A methionine on a helix of the target, a CGGC domain-containing protein, lies among leucine, valine and alanine side chains, with lysines and a glutamine nearby. This mixed surface is the site for our binder, a nanobody of 122 residues.

Target sequence: MAKKIGIIFCEKIQDQTCIGCAKCFKAVNNKAFVFEGGDDRQVVFNTSCGDCPGLVLPKLQLQKMVLDALDEKVDEIYFGTCVKKATAIMNCPMNIDAIKKKIEEMFKVPVAVGTHDY

Starting nanobody: QVQLVESGGGVVQAGGSLRLSCAASGSDSDELIMAWYRQAPGNVRRLVAAILVSLGATNYEDSVRGRFTISRDNAENTVSLQMNSLKPEDTAIYYCNVFYLRRSTRRYALSWGQGTQVTVSS

The two are predicted to dock like this:
Amino acid sequence: MAKKIGIIFCEKIQDQTCIGCAKCFKAVNNKAFVFEGGDDRQVVFNTSCGDCPGLVLPKLQLQKMVLDALDEKVDEIYFGTCVKKATAIMNCPMNIDAIKKKIEEMFKVPVAVGTHDY
Amino acid sequence: QVQLVESGGGVVQAGGSLRLSCAASGSDSDELIMAWYRQAPGNVRRLVAAILVSLGATNYEDSVRGRFTISRDNAENTVSLQMNSLKPEDTAIYYCNVFYLRRSTRRYALSWGQGTQVTVSS
């Protein structure tokens, strides 16, 4: 059975320099980078961080309520590499480690940071 | 900015009921989630109940499920929390919360009420 996953992208990078999240979908579909290991994965949501700062948790609460209303489960959540880049070198103030833990508590699934190489 | 005005808090005996109300005002907003949080002394603020505006779906903390009901009045843009079978452990400051989209900028925003005290005595 395919694992159902969600991807969180950076509001400021998505469809600006990372067009259509193509690198993330390619990584998932080709089982590349963090997705190596043979599990089939189905992306069930691709959503933004809600724009800086401090809105990622309410944005993900919204995402969870939409998924629950559609009777859709998620098994794993990933911050896209765009979020990792934003926090490392583009002045995003998100404390990604702290936020990761809060999203894990909210959804009760593991959360990883990064989907592909830069 | 969405302004939030809470009402309905107070002191009630265990087993009793209260109805909290929160009126949201502001012309530049599309509300996405309307919610109630609570904070007991010495604890962090935690979600009690939320309603997804677009679909009407609701979510509840496990300890209140079956006792509390969140509802929304579209015409008055209010969210209410009907609290039945109240217990002393429900004593807290209750906060109204709205996550919304500003129409003029298409940016997300979050607003909190000032809080209303609920005290349940045994």

Numbering runs sequentially along each chain and follows no antibody scheme. Every structure here is predicted, and every verdict on binding is computed from those structures rather than measured. Each design is built from, and compared with, the parent sequence, meaning the best one so far.

## Design 1: position 32

Problem: The binder's Leu32, in CDR1, rests against target Leu62. If the binder carries Leu32 to Met, does its predicted binding get stronger?

Solution: No, it stays about the same, and the parent is kept. Met32 also meets Leu62, so one flexible hydrophobic side chain apparently stands in for another.

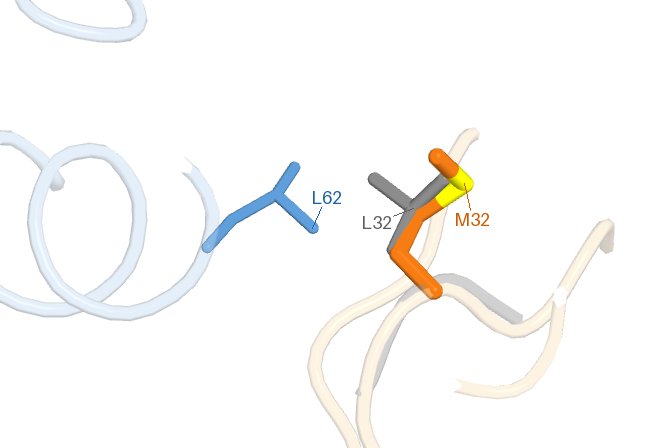
Leu32 to Met beside target Leu62, with the old side chain gray, the new one orange and target residues blue. Dashes in these pictures mark polar contacts in a single prediction; the text counts only contacts that most of the models share.

## Design 2: position 108

Problem: The binder's Tyr108, in CDR3, lies against target Gly50 and Lys59. How does Tyr108 to Ile affect modelled recognition of the target?

Solution: Recognition suffers badly, and the mutation is dropped. The variant has no reliable predicted pose. A flat ring can cover a glycine's exposed backbone and a lysine's hydrocarbon stem, which a short, branched isoleucine probably cannot.

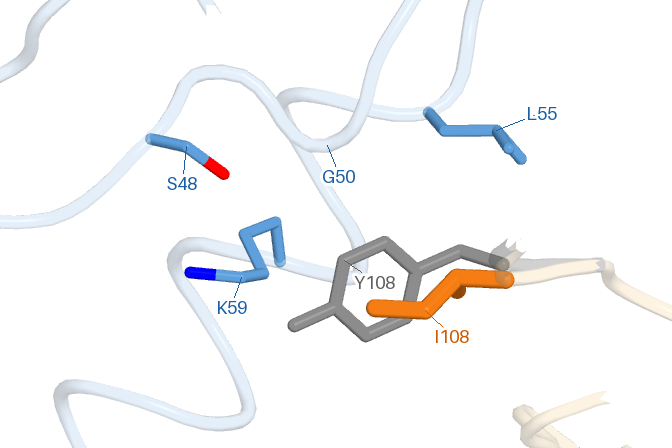
Tyr108 to Ile, overlaid on the parent's pose, with target Gly50 and Lys59.

## Design 3: positions 58 and 59

Problem: In CDR2, the binder's Thr58 and Asn59 only graze target Met65. Tell me what Thr58 to Leu with Asn59 to Lys does to predicted affinity.

Solution: It leaves it essentially unchanged, so the parent stands. Leu58 makes no lasting contact. The new lysine leans on Met65 but approaches the target's positive Lys64, so repulsion may cancel the added packing.

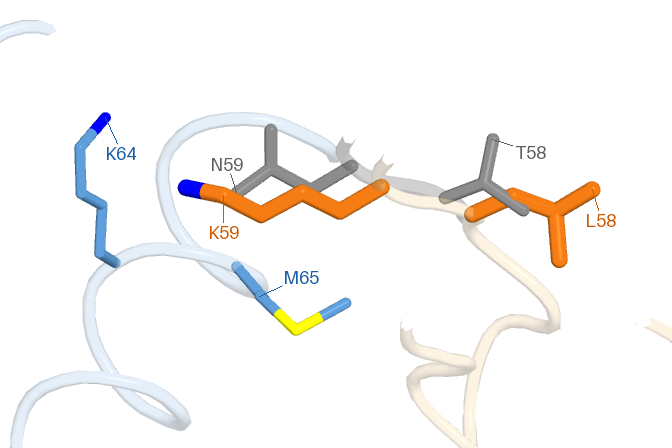
Thr58 to Leu and Asn59 to Lys, with target Lys64 and Met65.

## Design 4: positions 102 and 108

Problem: The binder's Arg102, in CDR3, has no consistent partner, while Tyr108 covers target Gly50 and Lys59. Can you say whether Arg102 to Asp with Tyr108 to Asp improves computed affinity?

Solution: No, it drops steeply, and neither is kept. No trustworthy pose emerges. Losing the ring could be explanation enough, given design 2, although Asp102 may contribute.

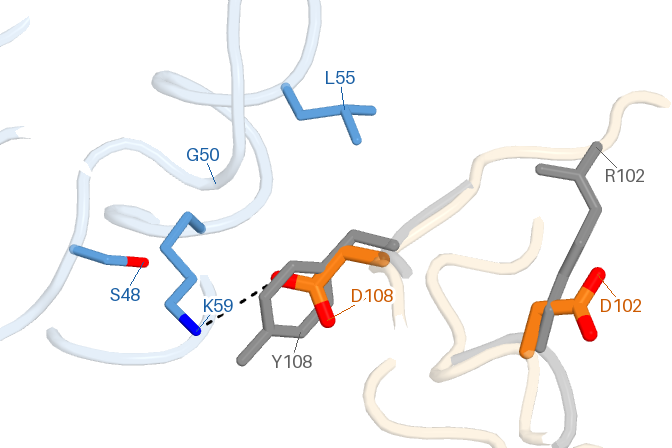
Arg102 to Asp and Tyr108 to Asp, with target Gly50 and Lys59.

## Design 5: positions 33 and 99

Problem: The binder's Ile33, in CDR1, touches target Gln61, Leu62 and Met65, and its Phe99, in CDR3, touches target Pro58, Lys59 and Leu62. Is the variant with Ile33 to Met and Phe99 to Asp predicted to bind more strongly or more weakly than the parent?

Solution: Far more weakly, and it is discarded. Its placement on the target is uncertain. Burying a carboxylate against proline and leucine is the likelier cost, but the two mutations are not separated.

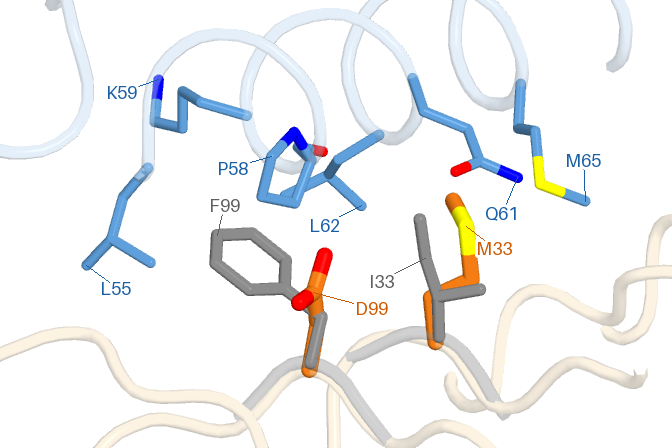
Ile33 to Met and Phe99 to Asp, overlaid on the parent's pose, with target Pro58, Lys59, Gln61, Leu62 and Met65.

## Design 6: positions 51 and 108

Problem: The binder's Ile51, in CDR2, brushes target Met65, and Tyr108 meets target Gly50 and Lys59. With Ile51 to Leu and Tyr108 to Arg, would predicted binding get stronger?

Solution: No, it weakens greatly, and the parent remains. There is no dependable pose to inspect. Arginine removes the ring and would bring positive charge near the target's Lys59, plausibly a greater disturbance than Leu51.

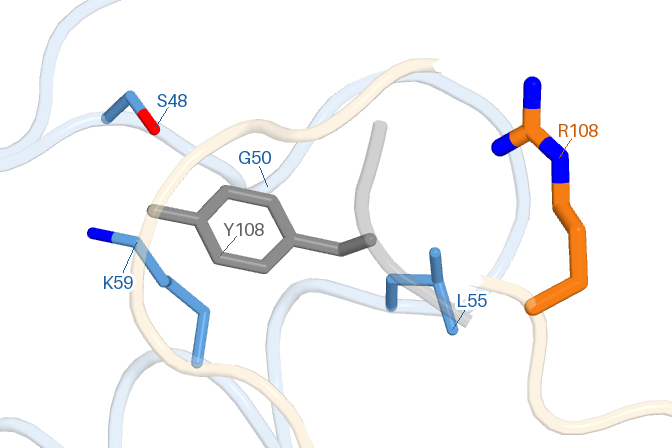
Tyr108 to Arg, overlaid on the parent's pose, with target Gly50 and Lys59.

## Design 7: positions 51 and 57

Problem: In CDR2, the binder's Ile51 skims target Met65, and Ala57 skims Met65 and Ala69. What is the effect of Ile51 to Trp with Ala57 to Trp on modelled recognition?

Solution: Recognition suffers severely, and both are rejected. The complex cannot be modelled with confidence. Two bulky rings may crowd the target helix or distort CDR2; light contact need not mean spare room.

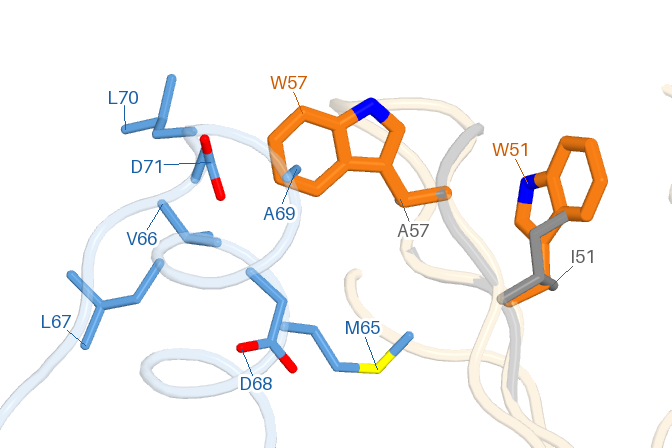
Ile51 to Trp and Ala57 to Trp, overlaid on the parent's pose, with target Met65, Asp68 and Ala69.

## Design 8: positions 59 and 110

Problem: The binder's Asn59 grazes target Met65, and its Leu110, in CDR3, sits on target Pro58. What do Asn59 to Asp and Leu110 to Gln do to predicted affinity?

Solution: They raise it, and this becomes the parent sequence. Asp59 forms a salt bridge with target Lys64, hydrogen-bonds to Gln61 and lies against Met65. Gln110 settles on the target's Leu55, which the binder's Phe99 now reaches too. Charge pairing is an attractive explanation, though the mutations arrive together.

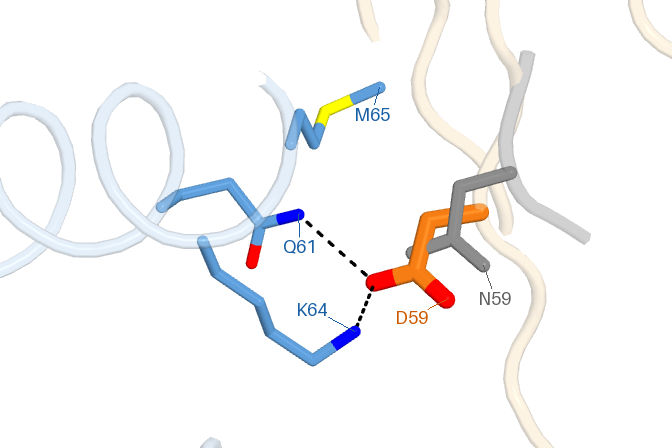
Asn59 to Asp, with target Gln61, Lys64 and Met65.

## Design 9: position 99

Problem: The binder's Phe99 now spans target Leu55, Pro58, Lys59 and Leu62. Would you say Phe99 to Leu improves computed affinity?

Solution: No, affinity drops, and phenylalanine stays. Leu99 keeps Pro58 and Leu62 but loses the target's Leu55 and Lys59. Being hydrophobic seems insufficient without the breadth of the ring.

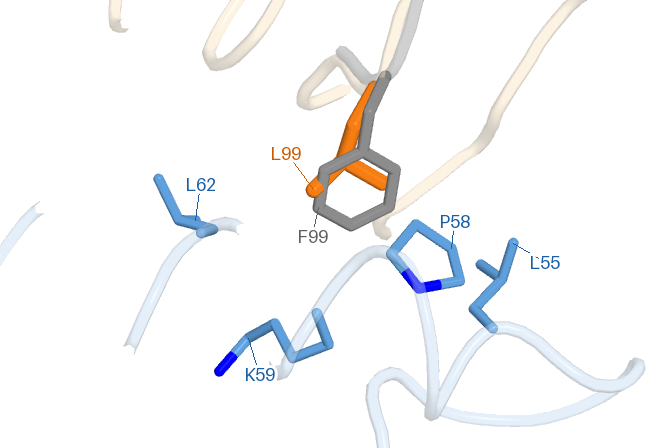
Phe99 to Leu, with target Leu55, Pro58, Lys59 and Leu62.

## Design 10: positions 33 and 99

Problem: The binder's Ile33 contacts target Gln61 and Leu62, while Phe99 covers the patch from target Leu55 to Leu62. Is the Ile33 to Met, Phe99 to Ile variant a stronger or weaker predicted binder than the parent?

Solution: Weaker, so it is set aside. Met33 adds target Met65, but Ile99 holds only Pro58. The packing lost at position 99 probably outweighs any gain at 33.

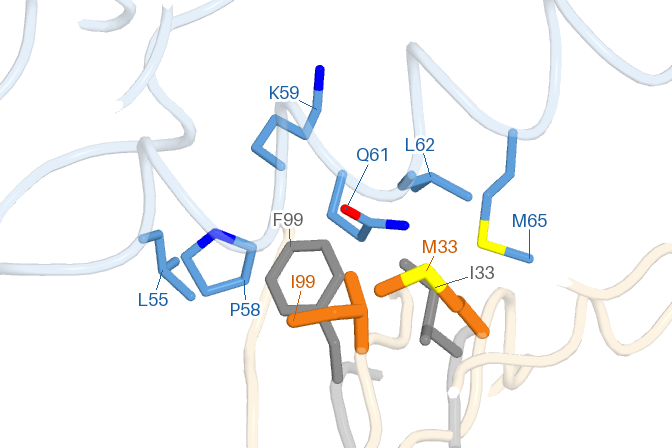
Ile33 to Met and Phe99 to Ile, with target Leu55, Pro58, Lys59, Gln61, Leu62 and Met65.

## Design 11: positions 33 and 99

Problem: The binder's Ile33 and Phe99 both touch target Leu62, with Ile33 also on Gln61 and Phe99 on Leu55, Pro58 and Lys59. If the binder carries Ile33 to Tyr and Phe99 to Arg, is binding expected to strengthen?

Solution: No, it weakens sharply, and the parent is retained. No convincing pose is found. Arginine would put a charge on a largely nonpolar patch beside the target's Lys59, but this pair alone cannot tell us what Tyr33 does.

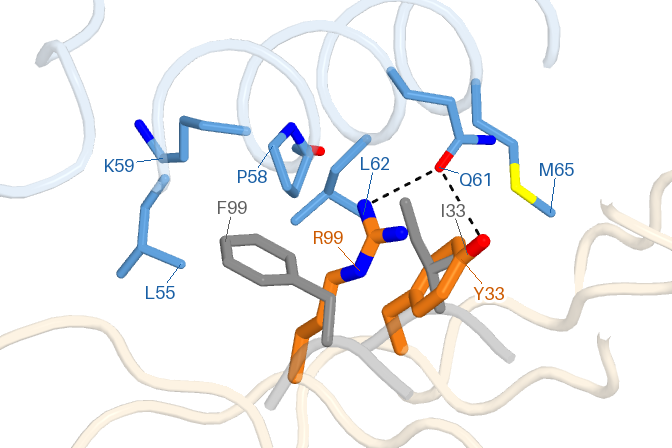
Ile33 to Tyr and Phe99 to Arg, with target Leu55, Pro58, Lys59, Gln61, Leu62 and Met65.

## Design 12: positions 51 and 99

Problem: The binder's Ile51 lightly touches target Met65, and Phe99 lies across target Leu55, Pro58, Lys59 and Leu62. How does modelled recognition respond to Ile51 to Gln with Phe99 to Asp?

Solution: It suffers heavily, and neither is carried forward. The pose is unresolved, as in design 5, which shares Asp99. That points toward the aspartate without clearing Gln51.

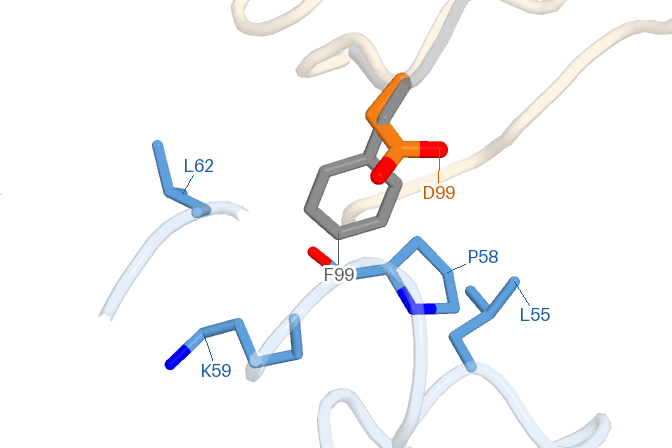
Phe99 to Asp, overlaid on the parent's pose, with target Leu55, Pro58, Lys59 and Leu62.

## Design 13: position 52

Problem: The binder's Leu52, in CDR2, nestles against target Met65 and Val66. Tell me what Leu52 to Phe does to predicted affinity.

Solution: It lowers it, and leucine stays. Phe52 keeps both partners and adds target Leu62, so the contacts do not explain the loss. Perhaps the rigid ring fits less comfortably.

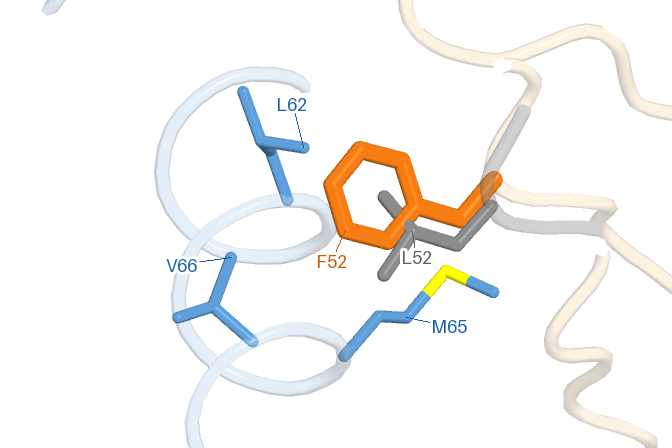
Leu52 to Phe, with target Leu62, Met65 and Val66.

## Design 14: position 33

Problem: The binder's Ile33 rests on target Gln61 and Leu62. Can you tell me whether Ile33 to Tyr, by itself, improves computed affinity?

Solution: Yes, affinity improves, giving a new parent sequence. Tyr33 spreads over target Pro58, Gln61, Leu62 and Met65 and hydrogen-bonds to the backbone of Pro58. Broader packing with a polar anchor probably accounts for the gain, even though Phe99 lets go of the target's Leu55. This also implicates Arg99 in design 11.

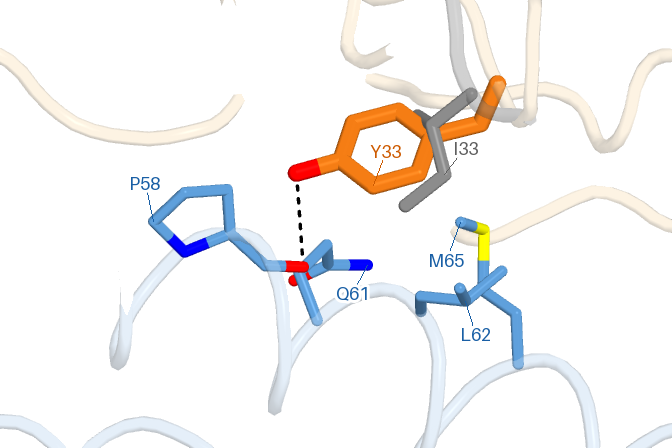
Ile33 to Tyr, with target Pro58, Gln61, Leu62 and Met65.

## Design 15: positions 33 and 59

Problem: The binder's Tyr33 covers the helix from target Pro58 to Met65, while Asp59 engages Gln61, Lys64 and Met65, close to the target's negative Asp68. Is the variant with Tyr33 to Ile and Asp59 to Asn predicted to be stronger or weaker than the parent?

Solution: Much weaker, so the parent holds. Ile33 loses Pro58, including the backbone hydrogen bond, and Asn59 keeps only Met65. The binder's Leu52 picks up target Val66, which seemingly cannot compensate for the lost hydrogen bonds and salt bridge.

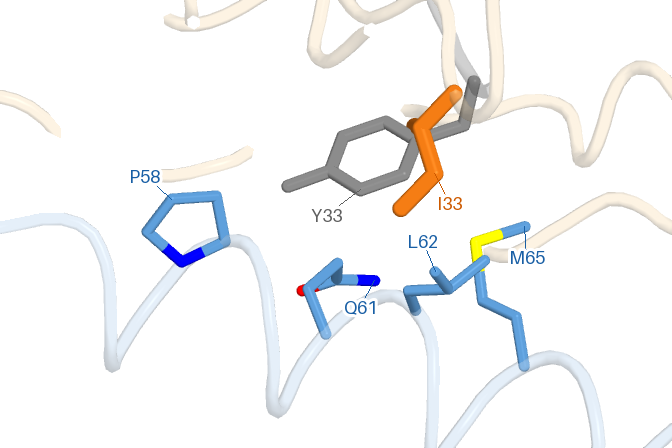
Tyr33 to Ile, with target Pro58, Gln61, Leu62 and Met65.

## Design 16: positions 32 and 99

Problem: The binder's Leu32 touches target Leu62, and Phe99 touches target Pro58, Lys59 and Leu62. Would Leu32 to Phe with Phe99 to Tyr strengthen predicted binding?

Solution: No, it weakens instead, and both are dropped. Each new residue keeps its predecessor's partners, leaving the cause unclear. Extra bulk at 32 or a poorly accommodated hydroxyl at 99 could be responsible.

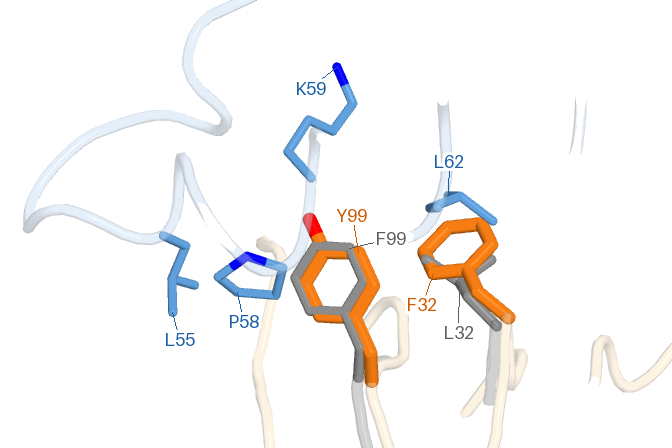
Leu32 to Phe and Phe99 to Tyr, with target Pro58, Lys59 and Leu62.

## Design 17: positions 32 and 55

Problem: The binder's Leu32 lies on target Leu62, and the binder's own Leu55, in CDR2, just reaches target Ala69. How do Leu32 to Lys and Leu55 to Val affect modelled recognition?

Solution: Recognition improves, and both are kept. Lys32 still meets Leu62, presumably through its hydrocarbon stem, Val55 still grazes Ala69, and the binder's Tyr108 loses target Gly50. These contacts do not account for the gain, and neither mutation can claim it alone.

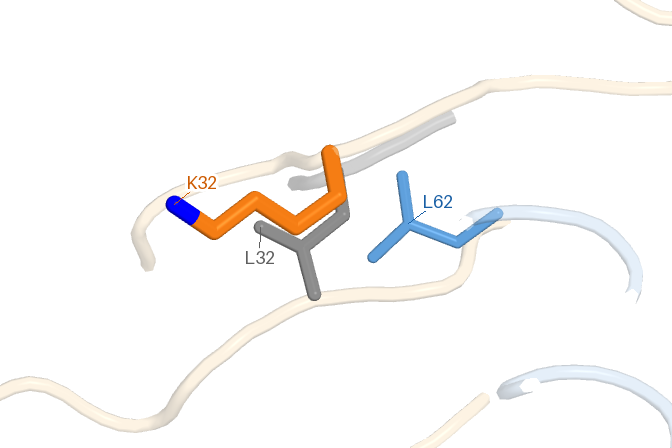
Leu32 to Lys, with target Leu62.

## What the target wants

Design 17 is the best overall, with a confidently modelled interface and far better predicted binding than the start. It carries Leu32 to Lys, Ile33 to Tyr, Leu55 to Val, Asn59 to Asp and Leu110 to Gln.

Final nanobody: QVQLVESGGGVVQAGGSLRLSCAASGSDSDEKYMAWYRQAPGNVRRLVAAILVSVGATDYEDSVRGRFTISRDNAENTVSLQMNSLKPEDTAIYYCNVFYLRRSTRRYAQSWGQGTQVTVSS

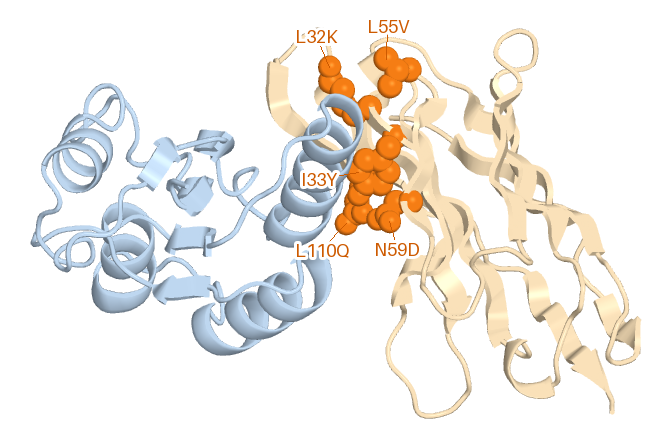
The final complex, with the target pale blue, the binder pale orange and side chains that differ from the start as orange spheres.

The predictions favor aromatic rings at three binder positions. Tyr33 covers the target helix and bonds to the backbone of Pro58, Phe99 lies over target Pro58, Lys59 and Leu62, and Tyr108 rests along the target's Lys59. Around them, the models favor a modest hydrophobic side chain, Leu52, on target Met65, and an acidic one, Asp59, facing target Lys64 and Gln61. Lys32, Val55 and Gln110 suit the edges, though each is supported only as part of a pair.

The predictions argue against charged or smaller aliphatic residues at binder positions 99 and 108, and against added bulk in CDR2, whether phenylalanine at 52 or paired tryptophans at 51 and 57.